# Sequence changes in a minibinder against a CBS domain-containing protein

The target is a CBS domain-containing protein from unclassified Bdellovibrio, and the binder is a 78-residue minibinder.

Target sequence: MAKLARDVMSNNVITVSVGTTLADARQVMERNQIRHLPVLDTDEQIVGVLSQRDLLKNANSYHSRVEDFMSRPVVWMAHDLPLHSAIEKMLDLKISSILVGDEENQLIGIVTTDDLLRLLAQSLDKVPRKQTLSTLFDIESLDEIAYKISQTGI

Starting design: SEKDKIIKEISNEANEVIDYYMKKAEEEGGKQEYIKLALKYGMEYMEELAEKAKDYLDEDDVEYLRLRVPLYLVILID

Modelled complex:
């Protein structure tokens, strides 16, 4: 009944390596329409997460490296934990992404606040609009909220 | 901190509005309409409270509140 982290996560996690410039990371985010990039060290271990907010706050540092601005430590959760656990952790730690691991502690996905807001919007789109007058019902605010969150990188 | 306390209070007040409309969804069988009202009025009340507290909150605090309210609703509808 209740969803698990693996039910809502994005499976194709795009990463960058230490040494990647902020300019290149920005291009990766733009091309793939994503706002969070886990950062790998030379041993392919995840050592941080770079967010779109990190890029926006440091727009004049485009030659700098991702590892100088990324968030650490990385926050993980198990794939079989409930969705509400991901949300509670995001709210308690004021973070907008959580890495999801399998039973062998390998990265298999990422849960983002964007994913959760899309889930809410999809749920509300199934509600009949003809029974709710426009003055009492404003679903468009979710897109505005998602946009504003993407500008802060939270 | 004082800022974190204010954010928590605003969140709790907005969540009470959401809870009210979700309870009406249960009572009246029109759950879909009340879910949309819960979000609408929860967000409006949160914005009203954040505006009243604007001398204590920065833009990041307000964006955090805009995330917190709809995510609470995600928990309830899941």
């Amino acid at each position: 009944m209740a969803k698990l982290a693996r039910d809502v996560m994005s499976n194709n996690v795009i990463t960058v390596s230490v040494g990647t410039t902020l300019a290149d990371a920005r291009q990766v985010m733009e091309r793939n329409q994503i706002r969070h990039l886990p950062v790998l060290d030379t041993d392919e271990q995840i050592v941080g997460v770079l967010s779109q907010r990190d890029l926006l706050k440091n727009a004049n540092s485009y030659h700098s490296r991702v590892e100088d601005f990324m968030s650490r430590p990385v926050v993980w959760m198990a794939h079989d934990l409930p969705l509400h656990s991901a949300i509670e952790k995001m709210l308690d730690l004021k973070i907008s992404s959580i890495l999801v691991g399998d039973e062998e502690n390998q990265l298999i996905g990422i849960v983002t606040t964007d994913d959760l807001l899309r889930l809410l919007a999809q749920s509300l789109d199934k509600v009949p609009r003809k029974q709710t007058l426009s003055t009492l019902f404003d679903i468009e605010s979710l897109d505005e909220i998602a946009y504003k969150i993407s500008q802060t990188g939270i | 901190s004082e800022k974190d306390k204010i954010i928590k209070e605003i969140s709790n007040e907005a969540n009470e509005v959401i809870d009210y409309y979700m309870k009406k969804a249960e009572e009246e069988g029109g759950k879909q309409e009340y879910i949309k009202l819960a979000l609408k009025y929860g967000m409006e009340y949160m914005e009203e409270l954040a505006e009243k507290a604007k001398d204590y909150l920065d833009e990041d605090d307000v964006e955090y509140l805009r995330l917190r309210v709809p995510l609470y609703l995600v928990i309830l509808i899941d």

The structures and the binding outcomes below were all computed from models of the two proteins together; none was measured.

## 1. p.Glu33Tyr + p.Lys36Tyr

The first mutant carried p.Glu33Tyr + p.Lys36Tyr, both on the binder's second helix. The pair was predicted to weaken binding, so the starting design remained the best design so far. Lys36 had run along the target's Leu124 and Val127, with its side chain hydrogen-bonded to the backbone of Leu124. Tyr36 kept only slight contact with Leu124. Tyr33 gained a place against the target's Phe137, and the binder's Asp60 touched Arg53, but the whole binder shifted. Losing the Lys36 hydrogen bond probably contributed, although the two changes were not separated.

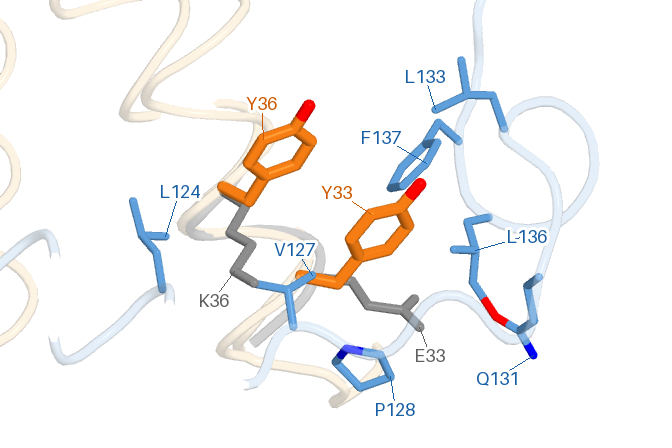
Close-up of p.Glu33Tyr and p.Lys36Tyr near the target's Leu124, Val127 and Phe137, with the old side chains gray, the new ones orange, the target's residues blue, and the old binder laid onto the new pose. Here and below, any dashes link polar atoms that lie close in one sampled model; the text counts only contacts that most of the models share.

## 2. p.Glu33Leu + p.Val74Ala

The next mutant joined p.Glu33Leu on helix 2 to p.Val74Ala on helix 3. It was predicted to be severely damaging and was set aside. Glu33 had only grazed the target's Val127, Gln131, Thr132 and Phe137, whereas Val74 was buried against Ile87 and Leu120. Alanine is smaller than valine and would be expected to fill that site less well. No reliable model of this complex emerged, however, so the new contacts are unknown and the blame cannot be divided.

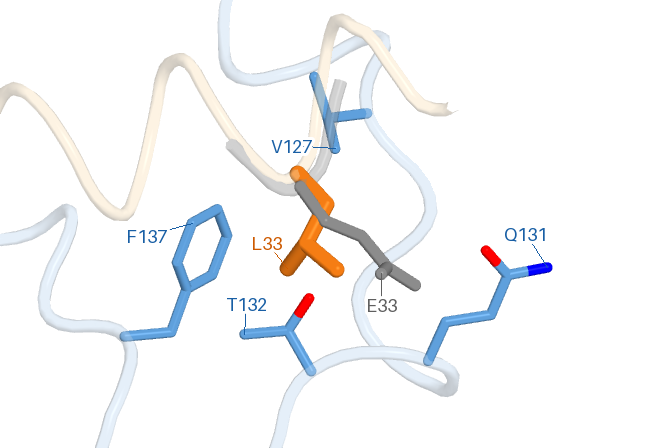
Close-up of p.Glu33Leu near the target's Val127, Gln131, Thr132 and Phe137, with the mutant laid onto the earlier design's pose.

## 3. p.Arg66Gln + p.Ile75Glu

Two helix 3 positions changed together here: p.Arg66Gln + p.Ile75Glu. The mutant ranked far lower than the best design so far, which was kept. Arg66 had no steady partner on the target, while Ile75 lay against His84 and Ile87. A likely reason is that glutamate brought a negative charge to a spot where isoleucine had made nonpolar contact. The model was too uncertain to show where either new side chain went.

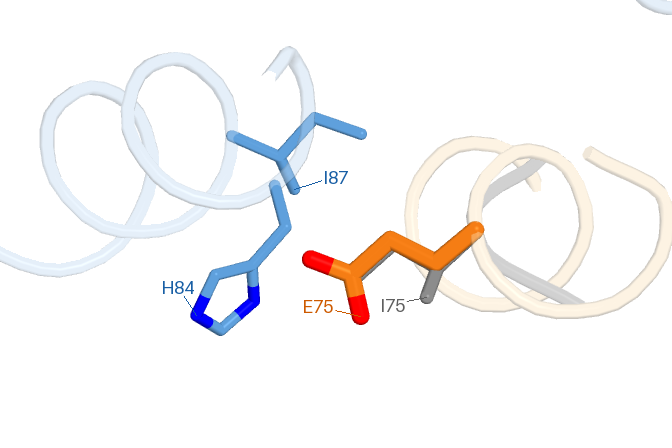
Close-up of p.Ile75Glu near the target's His84 and Ile87.

## 4. p.Glu33Leu

This mutant carried p.Glu33Leu alone. It was expected to reduce affinity greatly, and the starting design stayed in place. The loss came despite apparent gains: Leu33 nestled against the target's Leu133, and the neighboring binder residue Leu37 reached Phe137. The contacts therefore do not explain the result. They do show that added nonpolar contact is no guarantee of a better prediction.

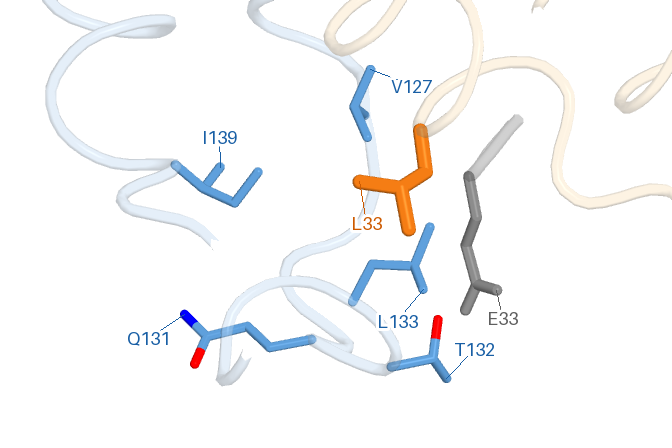
Close-up of p.Glu33Leu near the target's Val127, Gln131, Thr132, Leu133 and Ile139.

## 5. p.Lys36Ser + p.Leu71Gln

Next came p.Lys36Ser on helix 2 with p.Leu71Gln on helix 3. Together they were predicted to weaken binding severely, and neither was carried forward. Lys36 had supplied the hydrogen bond to Leu124's backbone, and Leu71 had sat between the target's Leu91 and Leu116. Serine is too short to replace lysine's reach, and glutamine is polar where leucine had met leucines; either could have hurt. With no trustworthy model of the mutant, their shares stay unknown.

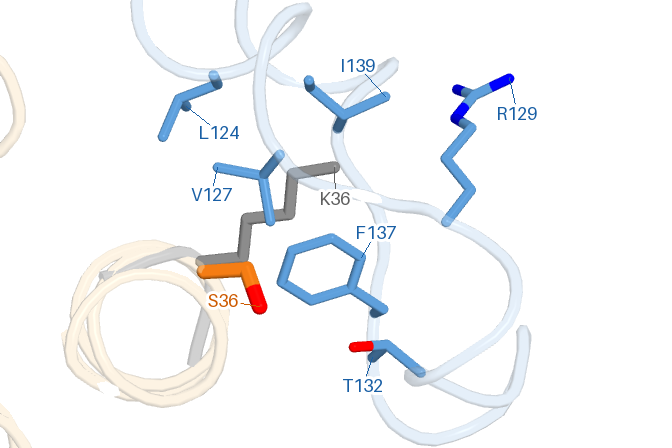
Close-up of p.Lys36Ser near the target's Leu124, Val127, Arg129 and Phe137, with the mutant laid onto the earlier design's pose.

## 6. p.Arg68Phe

A single change on helix 3, p.Arg68Phe, made up this mutant. It was predicted to be highly damaging, leaving the best design so far as it was. Arg68 had rested the length of its side chain on the target's Leu91. Phenylalanine could in principle also meet a leucine, but it lacks arginine's charge, which may matter at this position. The complex could not be modeled with confidence, so that remains a tentative reading.

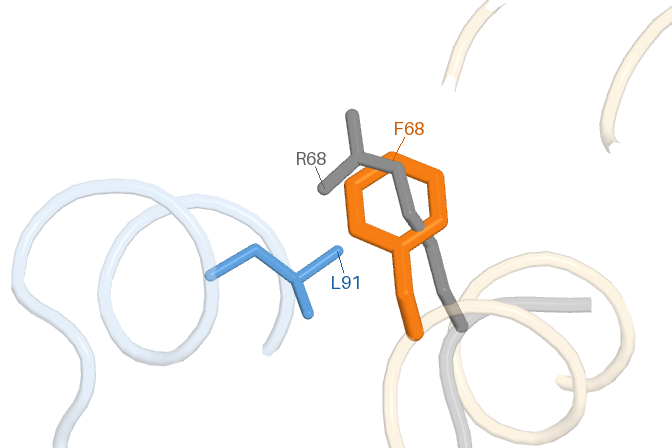
Close-up of p.Arg68Phe near the target's Leu91.

## 7. p.Lys36Asn + p.Arg68Tyr

This mutant combined p.Lys36Asn with p.Arg68Tyr. It ranked lower than the best design so far and was not kept. Asn36 still touched the target's Val127 but lost both the contact with Leu124 and the hydrogen bond to its backbone, plausibly because asparagine is shorter than lysine. Tyr68 stayed against Leu91. The binder also moved, and its Ile35 came away from Leu124, so the effect cannot be pinned on one change.

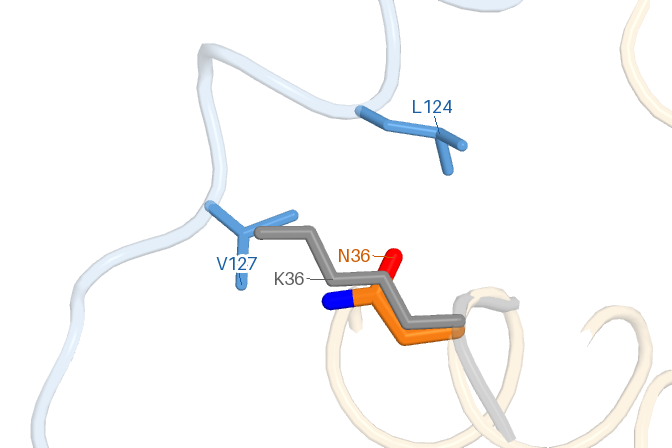
Close-up of p.Lys36Asn near the target's Leu124 and Val127, with the old binder laid onto the new pose.

## 8. p.Ile77Ala

Here p.Ile77Ala was tested alone, in the loop at the binder's C-terminal end. The change was expected to reduce affinity, and the starting design was retained. Ile77 had made only light contact with the target's Leu120 and Ser123, and Ala77 had no steady contact at all. The smaller side chain probably gave up a modest but useful nonpolar contact.

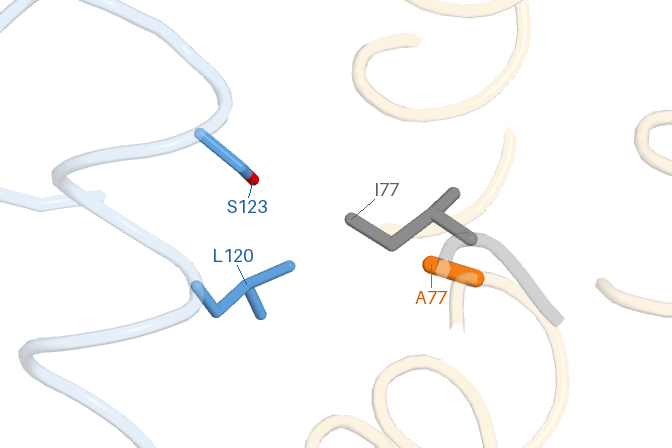
Close-up of p.Ile77Ala near the target's Leu120 and Ser123.

## 9. p.Glu63Lys + p.Arg66Leu

Two helix 3 residues were replaced in p.Glu63Lys + p.Arg66Leu. This mutant was predicted to strengthen binding and became the best design so far. Glu63 had brushed Thr152 and Ile154; Lys63 instead came near the target's Arg53, a like charge that would not by itself be expected to help. Leu66 lightly touched Ile149, where Arg66 had found no steady partner. Elsewhere, the binder's Asp61 took over the salt bridge to Lys94 from Asp4, the binder's Lys3 came near that same lysine, and Tyr64 hydrogen-bonded to Ser96's backbone. The new Asp61 and Tyr64 contacts may account for the gain, but neither change was tested separately.

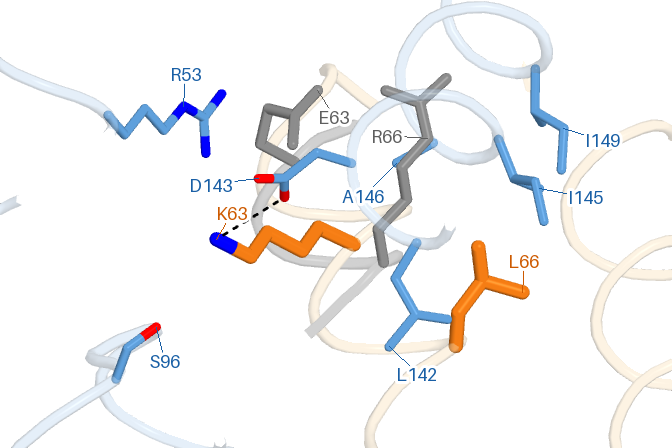
Close-up of p.Glu63Lys and p.Arg66Leu near the target's Arg53, Ser96, Ile145 and Ile149.

## 10. p.Ile35Leu + p.Leu66Met

Building on that design, the next mutant paired p.Ile35Leu on helix 2 with p.Leu66Met on helix 3. It was predicted to be advantageous, and both changes were carried forward. Leu35 kept its predecessor's place against the target's Leu124, while Met66 lost the light touch on Ile149. These contacts give no clear reason for the improvement, nor do they show which change supplied it.

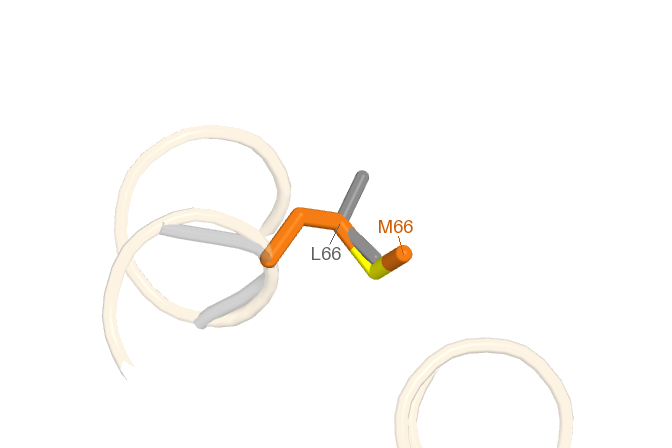
Close-up of p.Leu66Met, with the old binder laid onto the new pose and no target residue close enough to be drawn.

## 11. p.Tyr64Gln + p.Arg68Tyr

This mutant joined p.Tyr64Gln to p.Arg68Tyr, one helical turn apart on helix 3. It ranked far lower, and the best design so far did not change. Tyr64 had lain across the target's Leu91, Lys94 and Ile95 and hydrogen-bonded to Ser96; Gln64 kept only Lys94. Tyr68 still met Leu91, but the binder shifted. Loss of the aromatic ring's broad contact at position 64 is a reasonable suspect, though the pair was not separated.

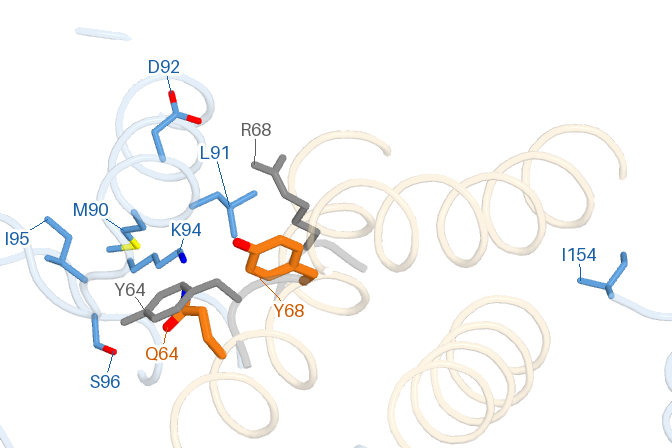
Close-up of p.Tyr64Gln and p.Arg68Tyr near the target's Leu91, Lys94, Ile95 and Ser96.

## 12. p.Lys36Arg + p.Asp61Pro

The changes here were p.Lys36Arg on helix 2 and p.Asp61Pro on helix 3. They were predicted to be severely damaging and were dropped. Lys36 had been resting on the target's Leu124, and Asp61 had formed the salt bridge with Lys94. Arginine preserves the positive charge, but proline cannot form a salt bridge through its side chain and tends to disrupt helices, so it is the likelier culprit. No dependable model was available to test that inference.

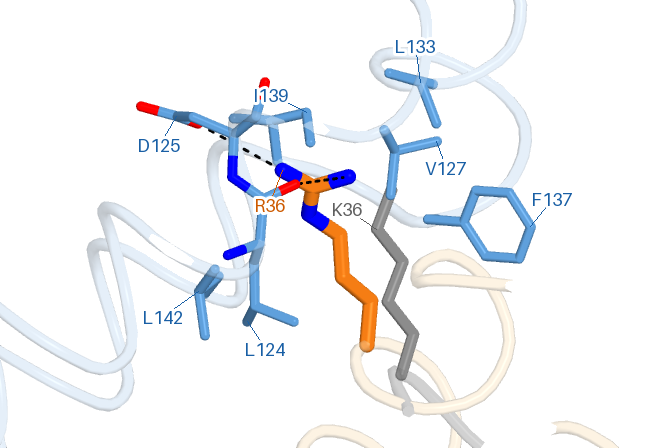
Close-up of p.Lys36Arg near the target's Leu124, Val127, Phe137 and Ile139.

## 13. p.Lys63Glu + p.Pro70Ala

This mutant returned position 63 to its original residue and altered another helix 3 site: p.Lys63Glu + p.Pro70Ala. Affinity was expected to fall sharply, and the best design so far stood. Glu63 moved from Ile154 to Thr152, and Ala70 only skimmed Leu117 and Leu120, where Pro70 had sat firmly on Leu117. As the binder shifted, Asp61 lost its salt bridge with Lys94 to Asp4. Tyr64 left Leu91's side chain and Ile95, gaining a hydrogen bond to Leu91's backbone, and Leu67 reached Thr113. The lost contacts around Tyr64 may have outweighed the gains.

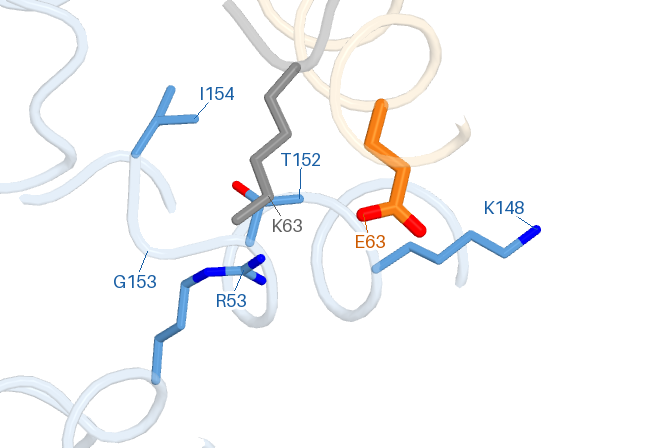
Close-up of p.Lys63Glu near the target's Arg53, Lys148, Thr152 and Ile154.

## 14. p.Leu37Ile + p.Asp61Glu

One change on each of two helices followed: p.Leu37Ile on helix 2 and p.Asp61Glu on helix 3. The mutant was predicted to bind much more weakly and was rejected. Leu37 had hardly met the target's Ile139, while Ile37 settled against Phe137, and the binder's Leu39 gained Leu120. Glu61, however, made only slight contact with Lys94 in place of Asp61's salt bridge. Losing that charge pairing may explain part of the drop, though both changes were present.

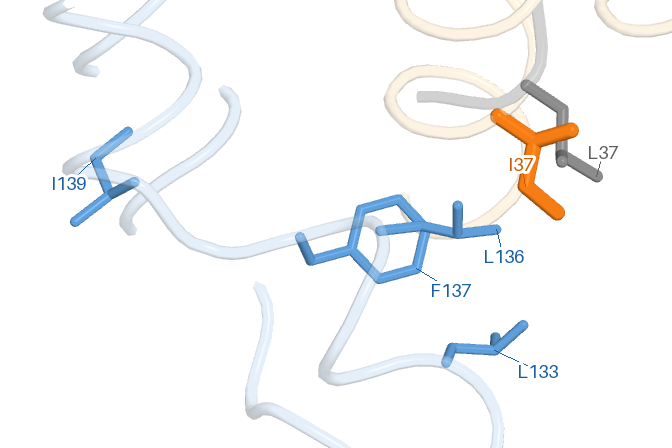
Close-up of p.Leu37Ile near the target's Leu133, Leu136, Phe137 and Ile139.

## 15. p.Leu39Tyr + p.Ile77Asn

This mutant carried p.Leu39Tyr on helix 2 and p.Ile77Asn in the C-terminal loop. The pair was predicted to be tolerated, ranking about level with the best design so far, which was nevertheless kept. Leu39 had lain against the target's Leu142 and Ile145; Tyr39 turned to Phe137 instead. Asn77 replaced light contacts with a hydrogen bond to Ser123. New contacts may have compensated for old ones, but an offset between one helpful and one harmful change is equally possible.

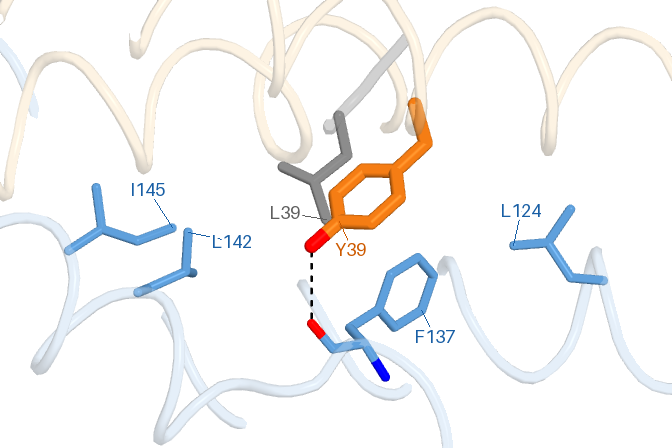
Close-up of p.Leu39Tyr near the target's Leu124, Phe137, Leu142 and Ile145.

## 16. p.Lys63Glu + p.Arg68Lys

Position 63 changed again, this time as p.Lys63Glu + p.Arg68Lys. The mutant ranked far below the best design so far and was not adopted. Glu63 formed a salt bridge with the target's Arg53 and touched Thr152, and Lys68 still rested on Leu91. Yet Asp61 lost its salt bridge with Lys94, Tyr64 lost Ile95 while gaining a hydrogen bond to Leu91's backbone, and Leu39 lost Leu142. One favorable charge pair apparently did not make up for these losses.

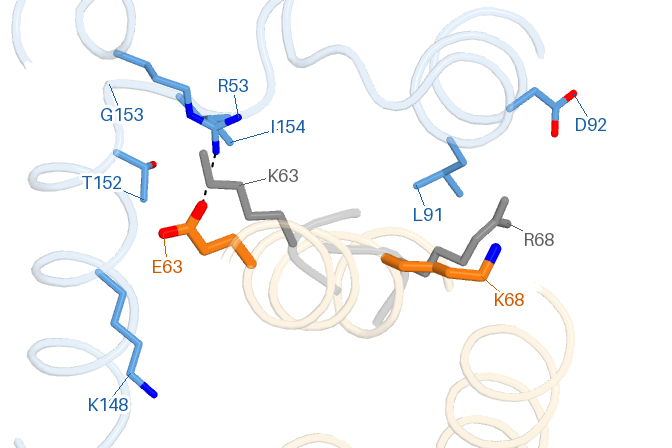
Close-up of p.Lys63Glu and p.Arg68Lys near the target's Arg53, Leu91, Lys148 and Thr152.

## 17. p.Leu67Arg + p.Leu71Met

Two leucines on helix 3 were replaced in p.Leu67Arg + p.Leu71Met. The result was predicted to be strongly damaging, and both leucines were kept. Leu67 had been enclosed by the target's Leu117, Ile149 and Ile154, and Leu71 by Ile87, Leu91 and Leu116. Placing arginine's charge among nonpolar side chains is the more probable problem, since methionine is itself nonpolar. The mutant's pose was too uncertain to confirm this.

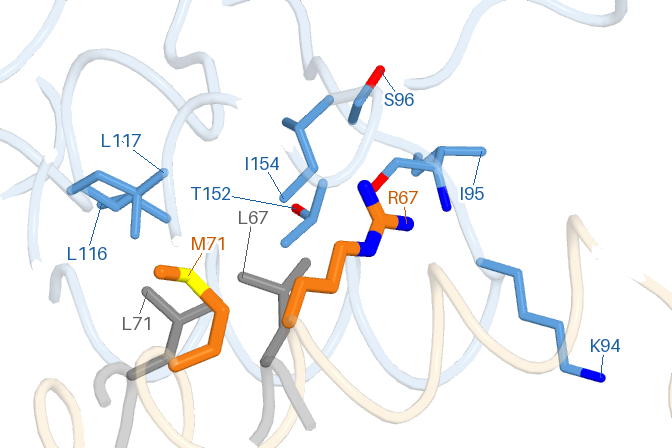
Close-up of p.Leu67Arg and p.Leu71Met near the target's Leu116, Leu117, Thr152 and Ile154.

## 18. p.Tyr64Phe

This mutant made one change on helix 3, p.Tyr64Phe, which removes a single hydroxyl group. It was predicted to enhance affinity and became the best design so far. Phe64 kept the contacts with the target's Leu91, Lys94 and Ile95 and added Met90, but gave up the hydrogen bond to Ser96, which Lys63 then formed. Leu39 exchanged Leu142 for Leu120, Lys40 reached Ile145, and Leu67 lost Ile149. A plain aromatic ring probably suits this largely nonpolar patch better than one carrying a polar group.

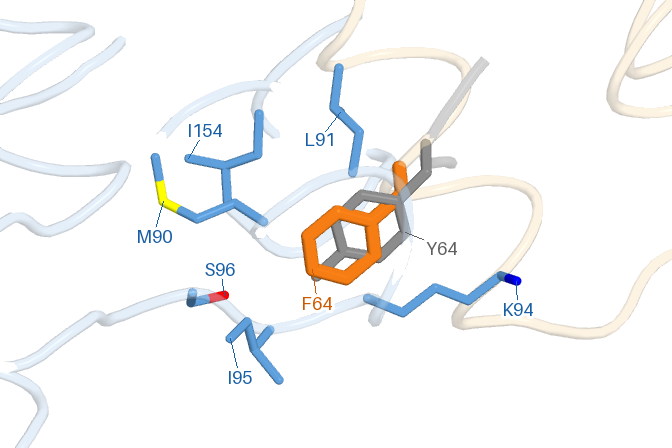
Close-up of p.Tyr64Phe near the target's Met90, Leu91, Lys94, Ile95 and Ser96.

## Overall best design

The last mutant was the best overall and was predicted to bind far more strongly than the starting design. It differs from the start by p.Ile35Leu + p.Glu63Lys + p.Tyr64Phe + p.Arg66Met.

Final design: SEKDKIIKEISNEANEVIDYYMKKAEEEGGKQEYLKLALKYGMEYMEELAEKAKDYLDEDDVKFLMLRVPLYLVILID

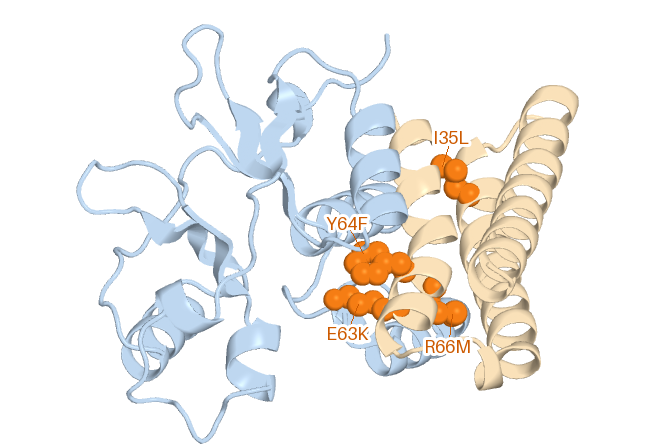
The whole final complex, with the target pale blue, the binder pale orange, and the side chains that differ from the start shown as orange spheres.

## What this target wants from a binder

The predictions favor a nonpolar face on helix 3. In the final model, Leu67, Pro70, Leu71, Leu73, Val74 and Ile75 cover a target surface that includes Ile87, Leu91, Leu116, Leu117 and Leu120. Polar or charged replacements at 67, 71 and 75 all ranked far lower, though always beside a second change. Position 64 favors an aromatic side chain, with phenylalanine ahead of tyrosine in a direct comparison. Ile77 outranked alanine when tested alone; asparagine was tolerated there only alongside a change at 39.

Around this face, the target offers positive charges. The final model pairs the binder's Asp60 with Arg53, Asp61 with Lys94 and Glu47 with Lys148. Both replacements of Asp61 ranked far lower, each in a pair, so keeping aspartate is the cautious choice. Opposite charge is not a universal rule, however: Lys63 lies near Arg53, yet the mutants with lysine there were favored over those with glutamate, always with another change present.

On helix 2, leucine at 35 and 39 meets nonpolar target residues, although tyrosine at 39 was tolerated in a pair. Lys36 is best left alone, since tyrosine, serine, asparagine and arginine all came in lower-ranked pairs. Arg68 also looks worth keeping: phenylalanine alone was strongly disfavored, and tyrosine and lysine fared poorly in pairs even while still touching Leu91. Finally, leucine at 33 gained contact yet ranked far lower, so new nonpolar contact at the edge of the interface should not be taken as a gain in itself.